The target was Protein yippee-like, from Eumetazoa.

Target sequence: MGVVFLEHPNGPRYYCCKTCHSTPLTNRSEIMSTRFQGATGRAYLFRSCINVRLLKAETRMMITGRHKVRDVVCKLCSVKLGWWYEFATEEDQRYKEGHFILERDLIEEQTGLVESSDTSVDQNDQYM

Starting minibinder sequence: MSVKELRKKVLERIKKHDEKWYEKIKDKLTNDFIKEIFKDGETPLTIEEALERYEEFKERQKQ

Computed backbone of the complex, before any changes:
């Protein structure tokens, strides 16, 4: 683990890891829903995240059905932030697949690129 | 969807996938508790977390 490379958010408002204060995780524009009530309080569903690591897949028995998820941790400080939905058994839950739940109490909103918004050269020309 | 319909759907799903958890939670997932945990529209709670939340909910009902 020599050097930690962090991606930078391109939006004017974004969320950071609250524990380390400095690691950006996702833009506010990535919110899909703010209407989840989790164990620690409110949680937000985000389309995508940066600067995180996904842990091993686990099956979780949720009130809404069986899900396969991976815990999401901060790339820099390794605190658990939420999880990523790999698979949802029930059809009305499949909209979550490929997306991130982050717990509101574990993230902090910041203001960023107000004068110059760059979508990042890192993601241009990447063939996936 | 009514609270009664939501409760029925939740219980059927839990029973289908995990009868052991179903037996632990079936008498706790009342209409009032279902209303509580779905009050914002969605819940990401596991069954285990819901059982813990139920104990707090039950204490409030004693008042």
């Amino acid at each position: 683990m020599g050097v930690v490379f962090l991606e930078h958010p391109n939006g004017p408002r974004y969320y950071c890891c609250k524990t380390c204060h400095s690691t950006p995780l996702t833009n506010r524009s990535e919110i899909m829903s703010t209407r989840f009530q989790g164990a620690t309080g409110r949680a937000y569903l985000f389309r995508s995240c940066i600067n995180v690591r996904l842990l091993k897949a686990e099956t979780r028995m949720m009130i809404t059905g069986r899900h396969k998820v991976r815990d999401v941790v901060c790339k820099l400080c390794s605190v658990k932030l939420g999880w990523w939905y790999e698979f949802a058994t029930e059809e009305d839950q499949r909209y979550k697949e490929g997306h991130f739940i982050l717990e509101r109490d574990l993230i902090e909103e910041q203001t960023g690129l107000v004068e110059s918004s760059d979508t990042s050269v890192d993601q241009n020309d990447q063939y996936m | 969807m009514s609270v009664k319909e939501l409760r029925k759907k939740v219980l059927e799903r839990i029973k289908k996938h995990d009868e052991k958890w179903y037996e632990k939670i079936k008498d706790k997932l009342t209409n009032d508790f279902i209303k509580e945990i779905f009050k914002d529209g969605e819940t990401p709670l596991t069954i285990e977390e819901a059982l813990e939340r139920y104990e707090e909910f039950k204490e409030r009902q004693k008042q």

All structures and mutation effects described here were computed predictions, not measurements.

## Mutant 1: position 40

The first mutation put tyrosine in place of Asp40, a binder loop residue that touched the target's Arg35 and Gln37 and hydrogen-bonded to Arg35 through its backbone. With tyrosine there, the binder was predicted to outbind the starting design. Tyr40 kept those contacts and also reached the target's Arg42, probably because its ring offered more packing surface. This mutant became the reference, the design to build on and compare against.

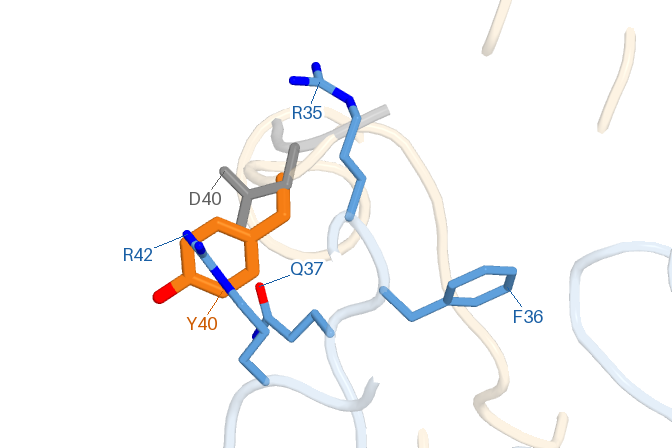
Tyrosine (orange) in place of Asp40 (gray), with target residues Arg35, Phe36, Gln37 and Arg42 in blue. Only one of the repeated predictions is pictured each time, with dashes for its possible hydrogen bonds; the text counts only contacts that most of the models share.

## Mutant 2: positions 17 and 38

Next came asparagine in place of His17, which touched the target's Thr89 and hydrogen-bonded to Glu90, and tyrosine in place of Phe38, which lay against the target's Ile63 and Thr64. The predicted outcome was a gain over the reference. Asn17 retained only the Glu90 bond and Tyr38 only the Ile63 contact, so the contacts did not explain the improvement. Neither mutation was tested alone, and both were carried into the new reference.

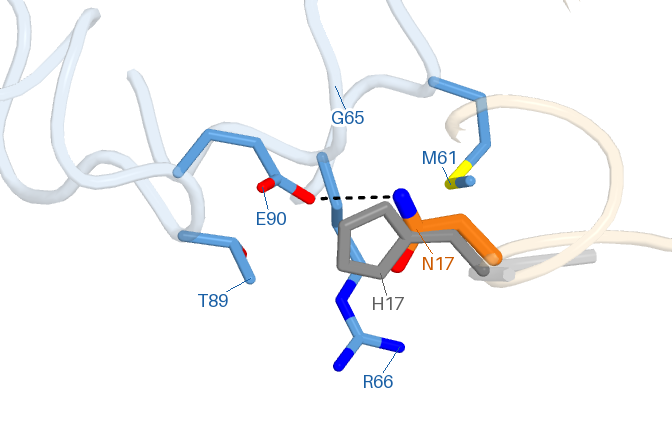
Asparagine in place of His17, near the target's Met61, Arg66, Thr89 and Glu90.

## Mutant 3: position 43

Serine went in place of Thr43, a loop residue resting on the target's Ile63. In this mutant, the binder's modelled hold was much weaker. Ser43 still touched Ile63, but the binder's Phe33 replaced its Ile37 against that residue, and its Asn17 switched partners. Threonine's extra methyl group may have helped set the loop's shape.

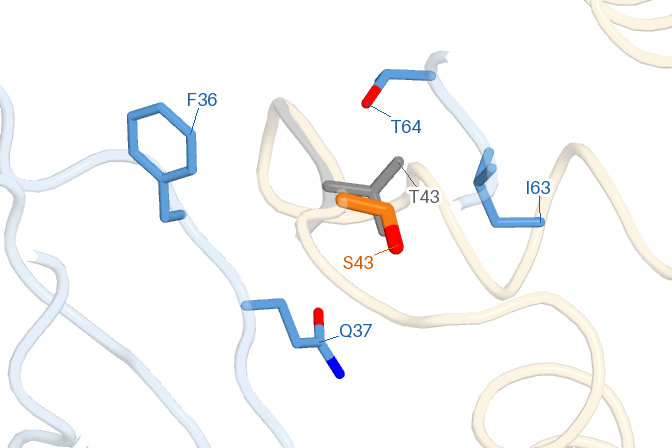
Serine in place of Thr43, near the target's Ile63 and Thr64.

## Mutant 4: positions 43 and 50

This mutant had aspartate in place of Thr43 and methionine in place of Ala50, changing two neighbors of the target's Ile63. Predicted binding was sharply diminished. The binder could not be placed reliably on the target. A charge beside hydrophobic Ile63, crowding by methionine, or both could have been responsible.

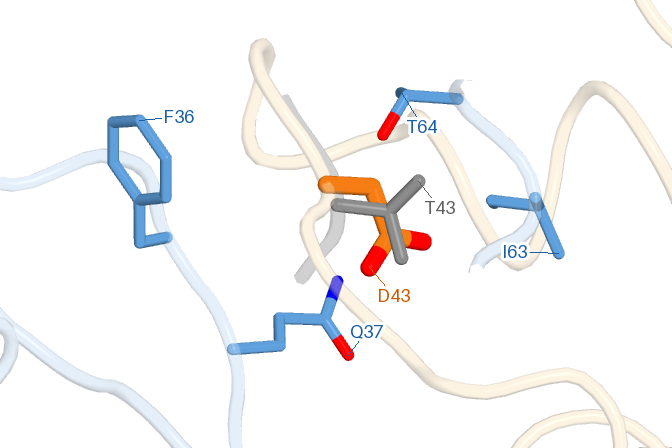
Aspartate in place of Thr43, with the target's Phe36, Gln37 and Ile63.

## Mutant 5: positions 42 and 45

Tyrosine went in place of Glu42 and tryptophan in place of Leu45. Glu42 paired backbones with the target's Arg35 and Gln37 and hydrogen-bonded to its Tyr95, while Leu45 covered the target's Gly38 and Ala39 and paired backbones with Ile63. With both in place, the binder was predicted to fall far short of the reference. No dependable binding arrangement emerged, perhaps because this closely fitted loop had little room for large rings.

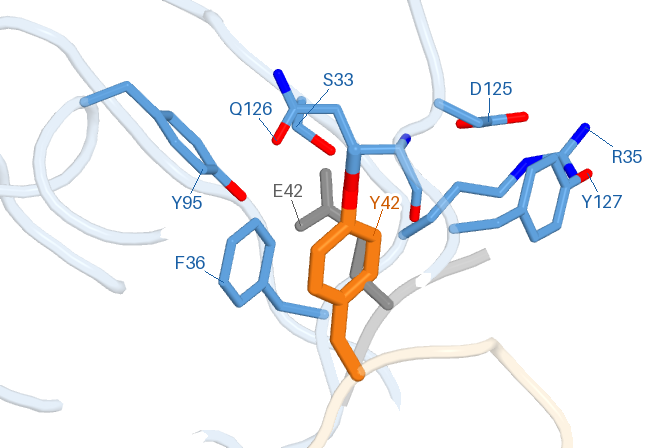
Tyrosine in place of Glu42, near the target's Arg35, Phe36 and Tyr95.

## Mutant 6: positions 13 and 42

Methionine in place of Arg13 accompanied alanine in place of Glu42, the partner of the target's Tyr95. From the first helix, Arg13 formed salt bridges with the target's Glu90 and Asp92 and hydrogen-bonded to its Thr64 backbone. Against the reference, the computed outcome was a large loss. The binder's position became uncertain, plausibly because neither nonpolar side chain could replace the polar links.

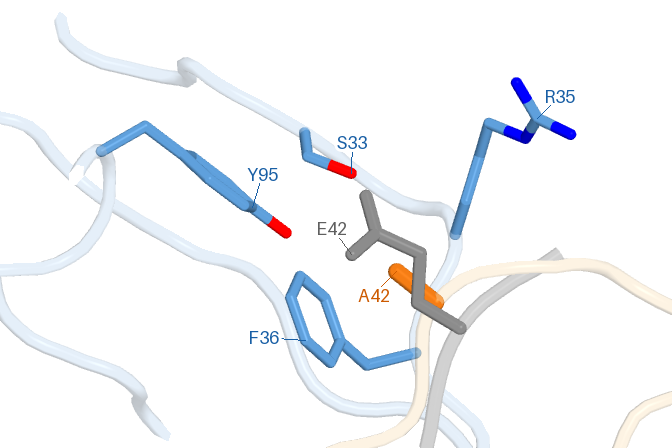
Alanine in place of Glu42, overlaid on the reference pose beside the target's Arg35 and Tyr95.

## Mutant 7: position 13

Histidine in place of Arg13 changed only the residue spanning the target's Thr64, Glu90 and Asp92. This mutant's predicted grip was far weaker. His13 contacted just Glu90, and the binder's Tyr40 lost touch with the target's Arg35. Histidine, shorter and usually neutral, probably could not supply arginine's reach or charge.

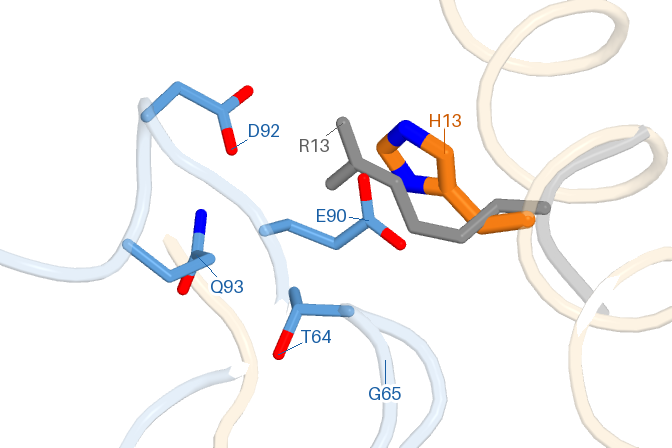
Histidine in place of Arg13, near the target's Thr64, Glu90 and Asp92.

## Mutant 8: position 25

Tyrosine went in place of Ile25, a second-helix residue that only grazed the target's Ile63. Modelled binding dropped steeply. Tyr25 made no consistent target contact, while the binder's Val10 and Phe33 met Ile63 and its Ile37 withdrew. The ring may have disturbed how the binder's own helices packed.

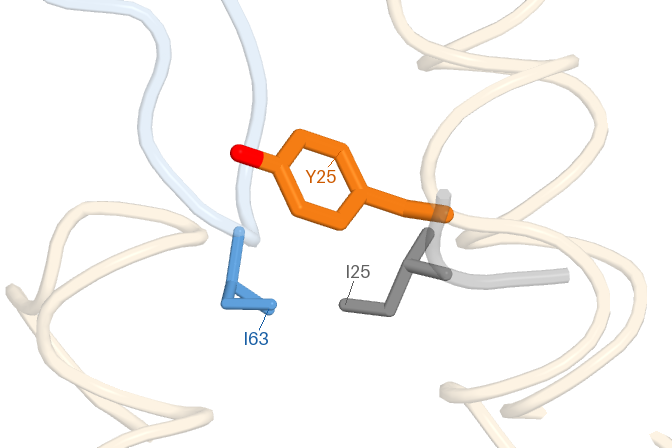
Tyrosine in place of Ile25, with the target's Ile63.

## Mutant 9: positions 14 and 45

This mutant combined tyrosine in place of Ile14, which brushed the target's Ile63, with glutamate in place of Leu45, which covered the target's Gly38 and Ala39. With these changes, the binder was expected to underperform the reference badly. It had no well-defined placement. Either added bulk between the helices or charge on a nonpolar patch might explain that.

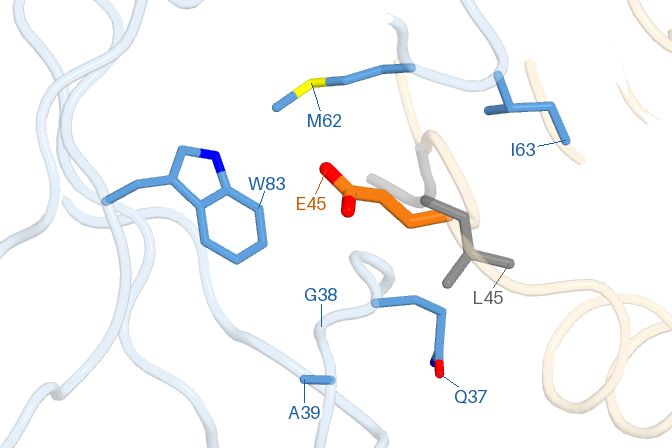
Glutamate in place of Leu45, near the target's Gly38, Ala39 and Ile63.

## Mutant 10: positions 29 and 42

Tyrosine went in place of Leu29, a loop residue at the fringe of the target's Ile63, and leucine in place of Glu42, which bonded to the target's Arg35, Gln37 and Tyr95. The predicted result was a heavy loss relative to the reference. No trustworthy complex emerged. Leucine's side chain cannot hydrogen-bond to Tyr95, which may have mattered, though either mutation could have been at fault.

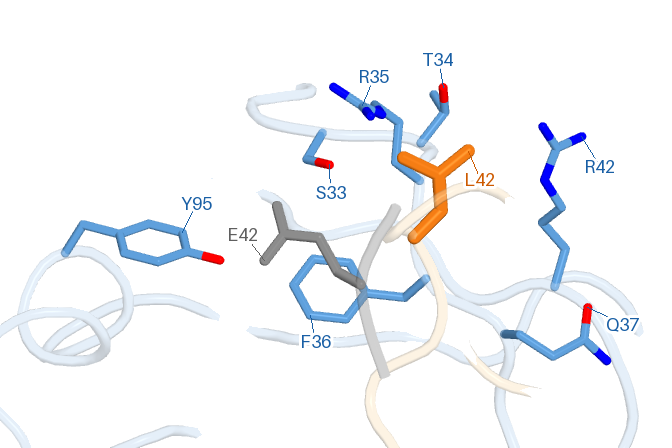
Leucine in place of Glu42, overlaid on the reference pose beside the target's Arg35, Gln37 and Tyr95.

## Mutant 11: position 49

Arginine went in place of Glu49, a fourth-helix residue that skimmed the target's Ala39. In this mutant, the computed hold was much weaker. Arg49 likewise hardly met Ala39, and the binder's Tyr40 lost its backbone bond to the target's Arg35. Local contacts explained little, so the charge reversal may have acted indirectly.

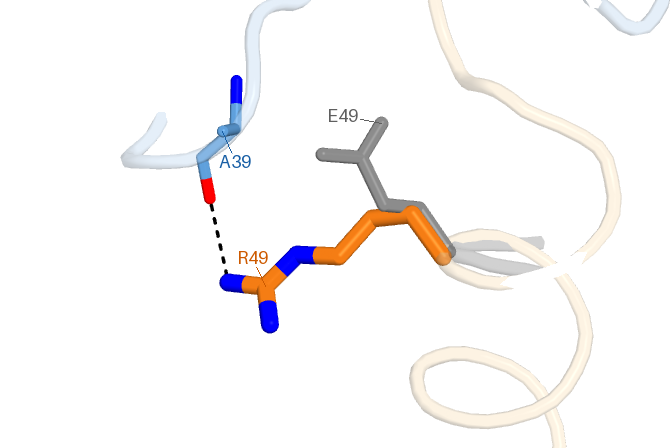
Arginine in place of Glu49, with the target's Ala39.

## Mutant 12: position 13

Serine went in place of Arg13, the salt-bridge partner of the target's Glu90 and Asp92. Predicted binding was diminished. Ser13 hydrogen-bonded to Glu90 but formed no salt bridge, again suggesting a need for a long, positive side chain. Why serine cost less than histidine was unclear.

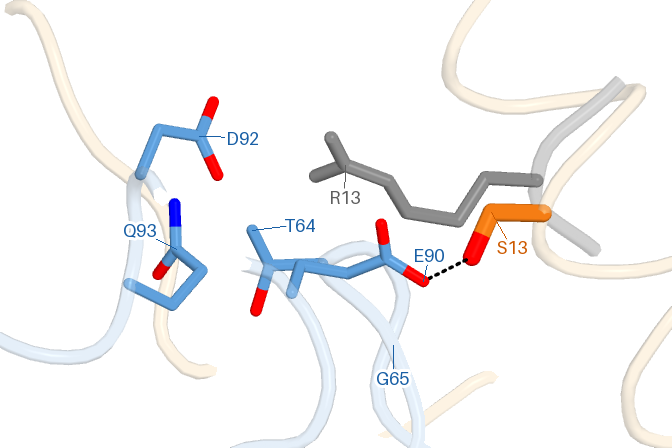
Serine in place of Arg13, near the target's Thr64, Glu90 and Asp92.

## Mutant 13: position 47

Threonine went in place of Ile47, a fourth-helix residue that paired backbones with the target's Met61 and nestled against both Met61 and Ile63. With threonine there, the binder was predicted to underperform the reference. The backbone bond survived but the packing did not, suggesting that the smaller, more polar side chain covered this hydrophobic patch poorly.

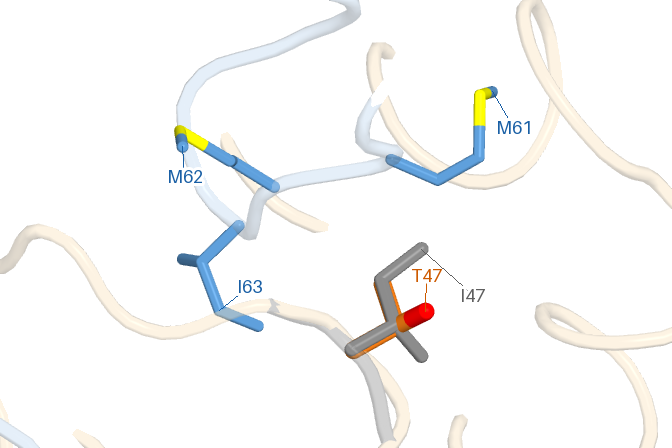
Threonine in place of Ile47, near the target's Met61, Met62 and Ile63.

## Mutant 14: positions 41 and 50

Arginine in place of Gly41, which lightly touched the target's Arg35, came with tryptophan in place of Ala50, which sat against the target's Ile63. Compared with the reference, the modelled outcome was a large loss. The binding geometry was unresolved. The loop may have needed glycine's flexibility, or tryptophan may have overfilled alanine's space.

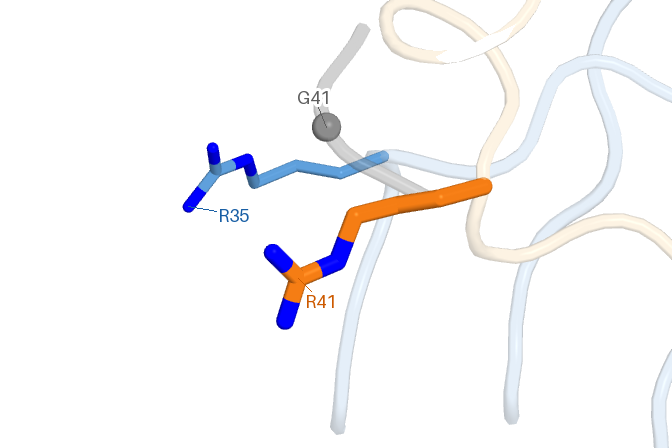
Arginine in place of Gly41, overlaid on the reference pose beside the target's Arg35.

## Mutant 15: position 53

Threonine went in place of Arg53, which reached from the fourth helix to touch the target's Gln37 and hydrogen-bond to its Gly38 backbone. This mutant's expected hold was far weaker. Thr53 only grazed the target's Gln37 and Ala39, and was probably too short to bond to that backbone.

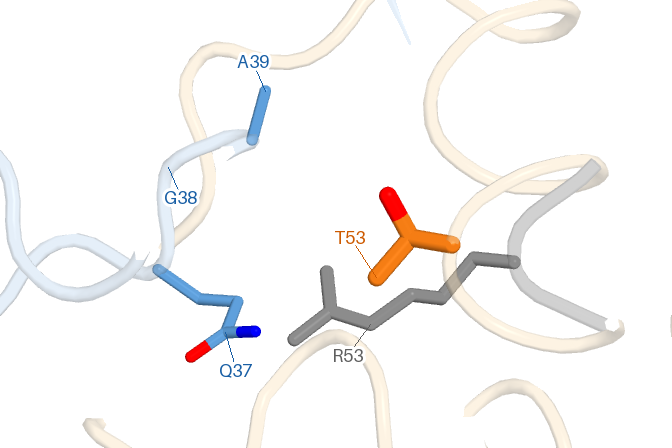
Threonine in place of Arg53, near the target's Gln37, Gly38 and Ala39.

## Mutant 16: positions 37 and 47

Leucine went in place of Ile37 and phenylalanine in place of Ile47. Both isoleucines touched the target's Ile63, and Ile47 also paired backbones with its Met61. Computed binding was greatly reduced. Leu37 made only glancing contacts, and Phe47 touched Met61 but lost the backbone bond and Ile63. Since both replacements were hydrophobic, shape probably mattered here too.

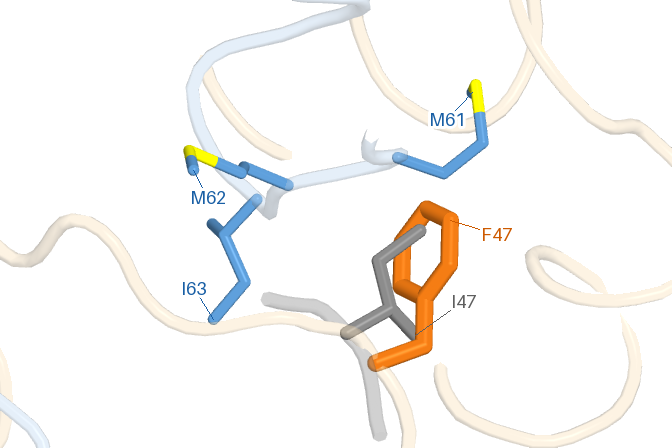
Phenylalanine in place of Ile47, near the target's Met61, Met62 and Ile63.

## Mutant 17: positions 9 and 42

This mutant had leucine in place of Lys9, which formed a salt bridge with the target's Asp92, and tyrosine in place of Glu42, which bonded to the target's Tyr95. With the pair in place, the binder was predicted to trail far behind the reference. Tyr42 kept its backbone pairing and reached the target's tail at Asp125, Tyr127 and Met128. That apparently did not offset the lost links to Asp92 and Tyr95, or the binder's Arg13 releasing the target's Thr64.

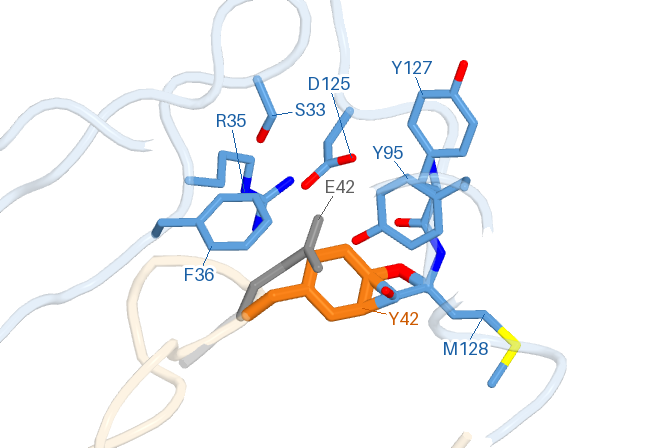
Tyrosine in place of Glu42, with the target's Tyr95, Asp125, Tyr127 and Met128.

## Mutant 18: positions 49 and 53

Aspartate went in place of Glu49, which skimmed the target's Ala39, and glutamine in place of Arg53, which bonded to the target's Gly38 backbone. The predicted outcome was a wash, and the reference stayed. Asp49 kept the negative charge and faint contact, while Gln53 hydrogen-bonded to the Ala39 backbone, possibly standing in for arginine's bond.

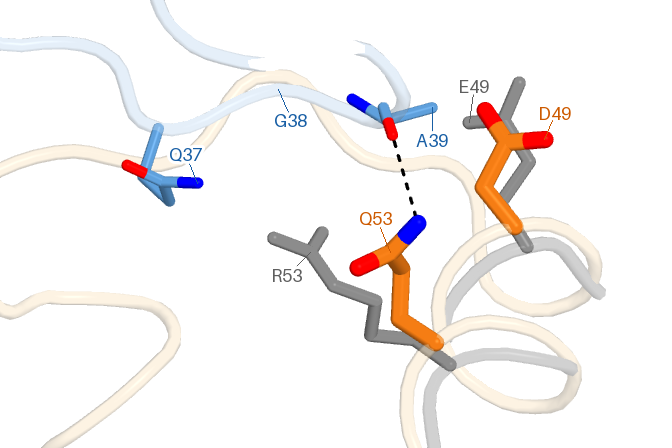
Glutamine in place of Arg53 and aspartate in place of Glu49, near the target's Gln37, Gly38 and Ala39.

## Mutant 19: position 14

Arginine went in place of Ile14, a first-helix residue that scarcely reached the target's Ile63. In this mutant, the modelled hold was much weaker. The binder had no reliable position on the target, perhaps because a long, charged side chain disrupted its core.

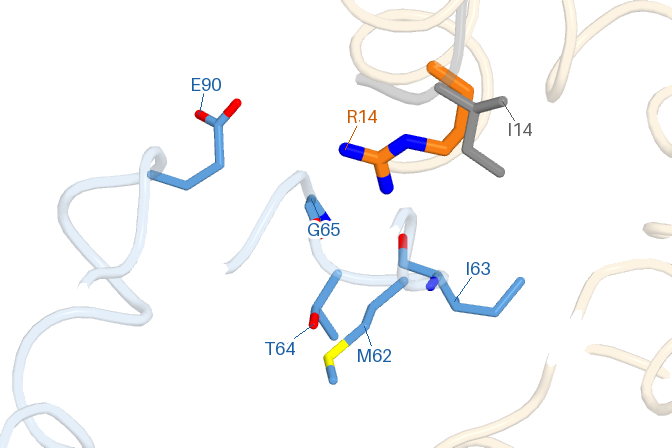
Arginine in place of Ile14, overlaid on the reference pose beside the target's Ile63, Thr64 and Glu90.

## What the predictions favored

The best design was mutant 2, with tyrosine in place of Asp40, asparagine in place of His17 and tyrosine in place of Phe38. It was predicted to bind far better than the start, with a confidently modelled interface.

Final sequence: MSVKELRKKVLERIKKNDEKWYEKIKDKLTNDFIKEIYKYGETPLTIEEALERYEEFKERQKQ

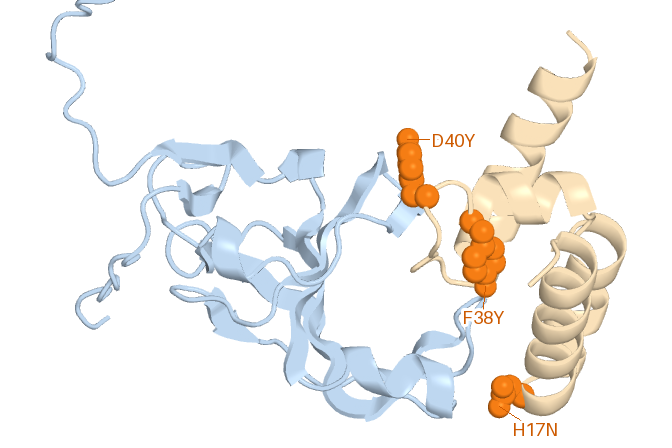
The final complex, with the target pale blue, the binder pale orange and side chains that differ from the start as orange spheres.

The predictions favored a binder loop that paired backbones with the target's Arg35, Gln37 and Ile63, carrying aromatic Tyr40, acidic Glu42, branched Thr43 and hydrophobic Leu45. Around the target's Met61 and Ile63, they favored a snug nonpolar fit from the binder's Ile37, Ile47 and small Ala50. The target's acidic Glu90 and Asp92 were best met by the binder's long, positive Arg13, flanked by Lys9 and Lys16. Binder position 53 seemed to need a hydrogen-bond donor long enough to reach the target's backbone.

The changes to avoid were shortening the binder's Arg13, trimming Thr43 or Ile47, reversing the charge of Glu49, and adding charge or bulk at Ile14 or Ile25, even though these last three hardly touched the target. Every mutant that replaced Glu42 or enlarged Ala50 also fared poorly in the predictions, although each carried a second mutation.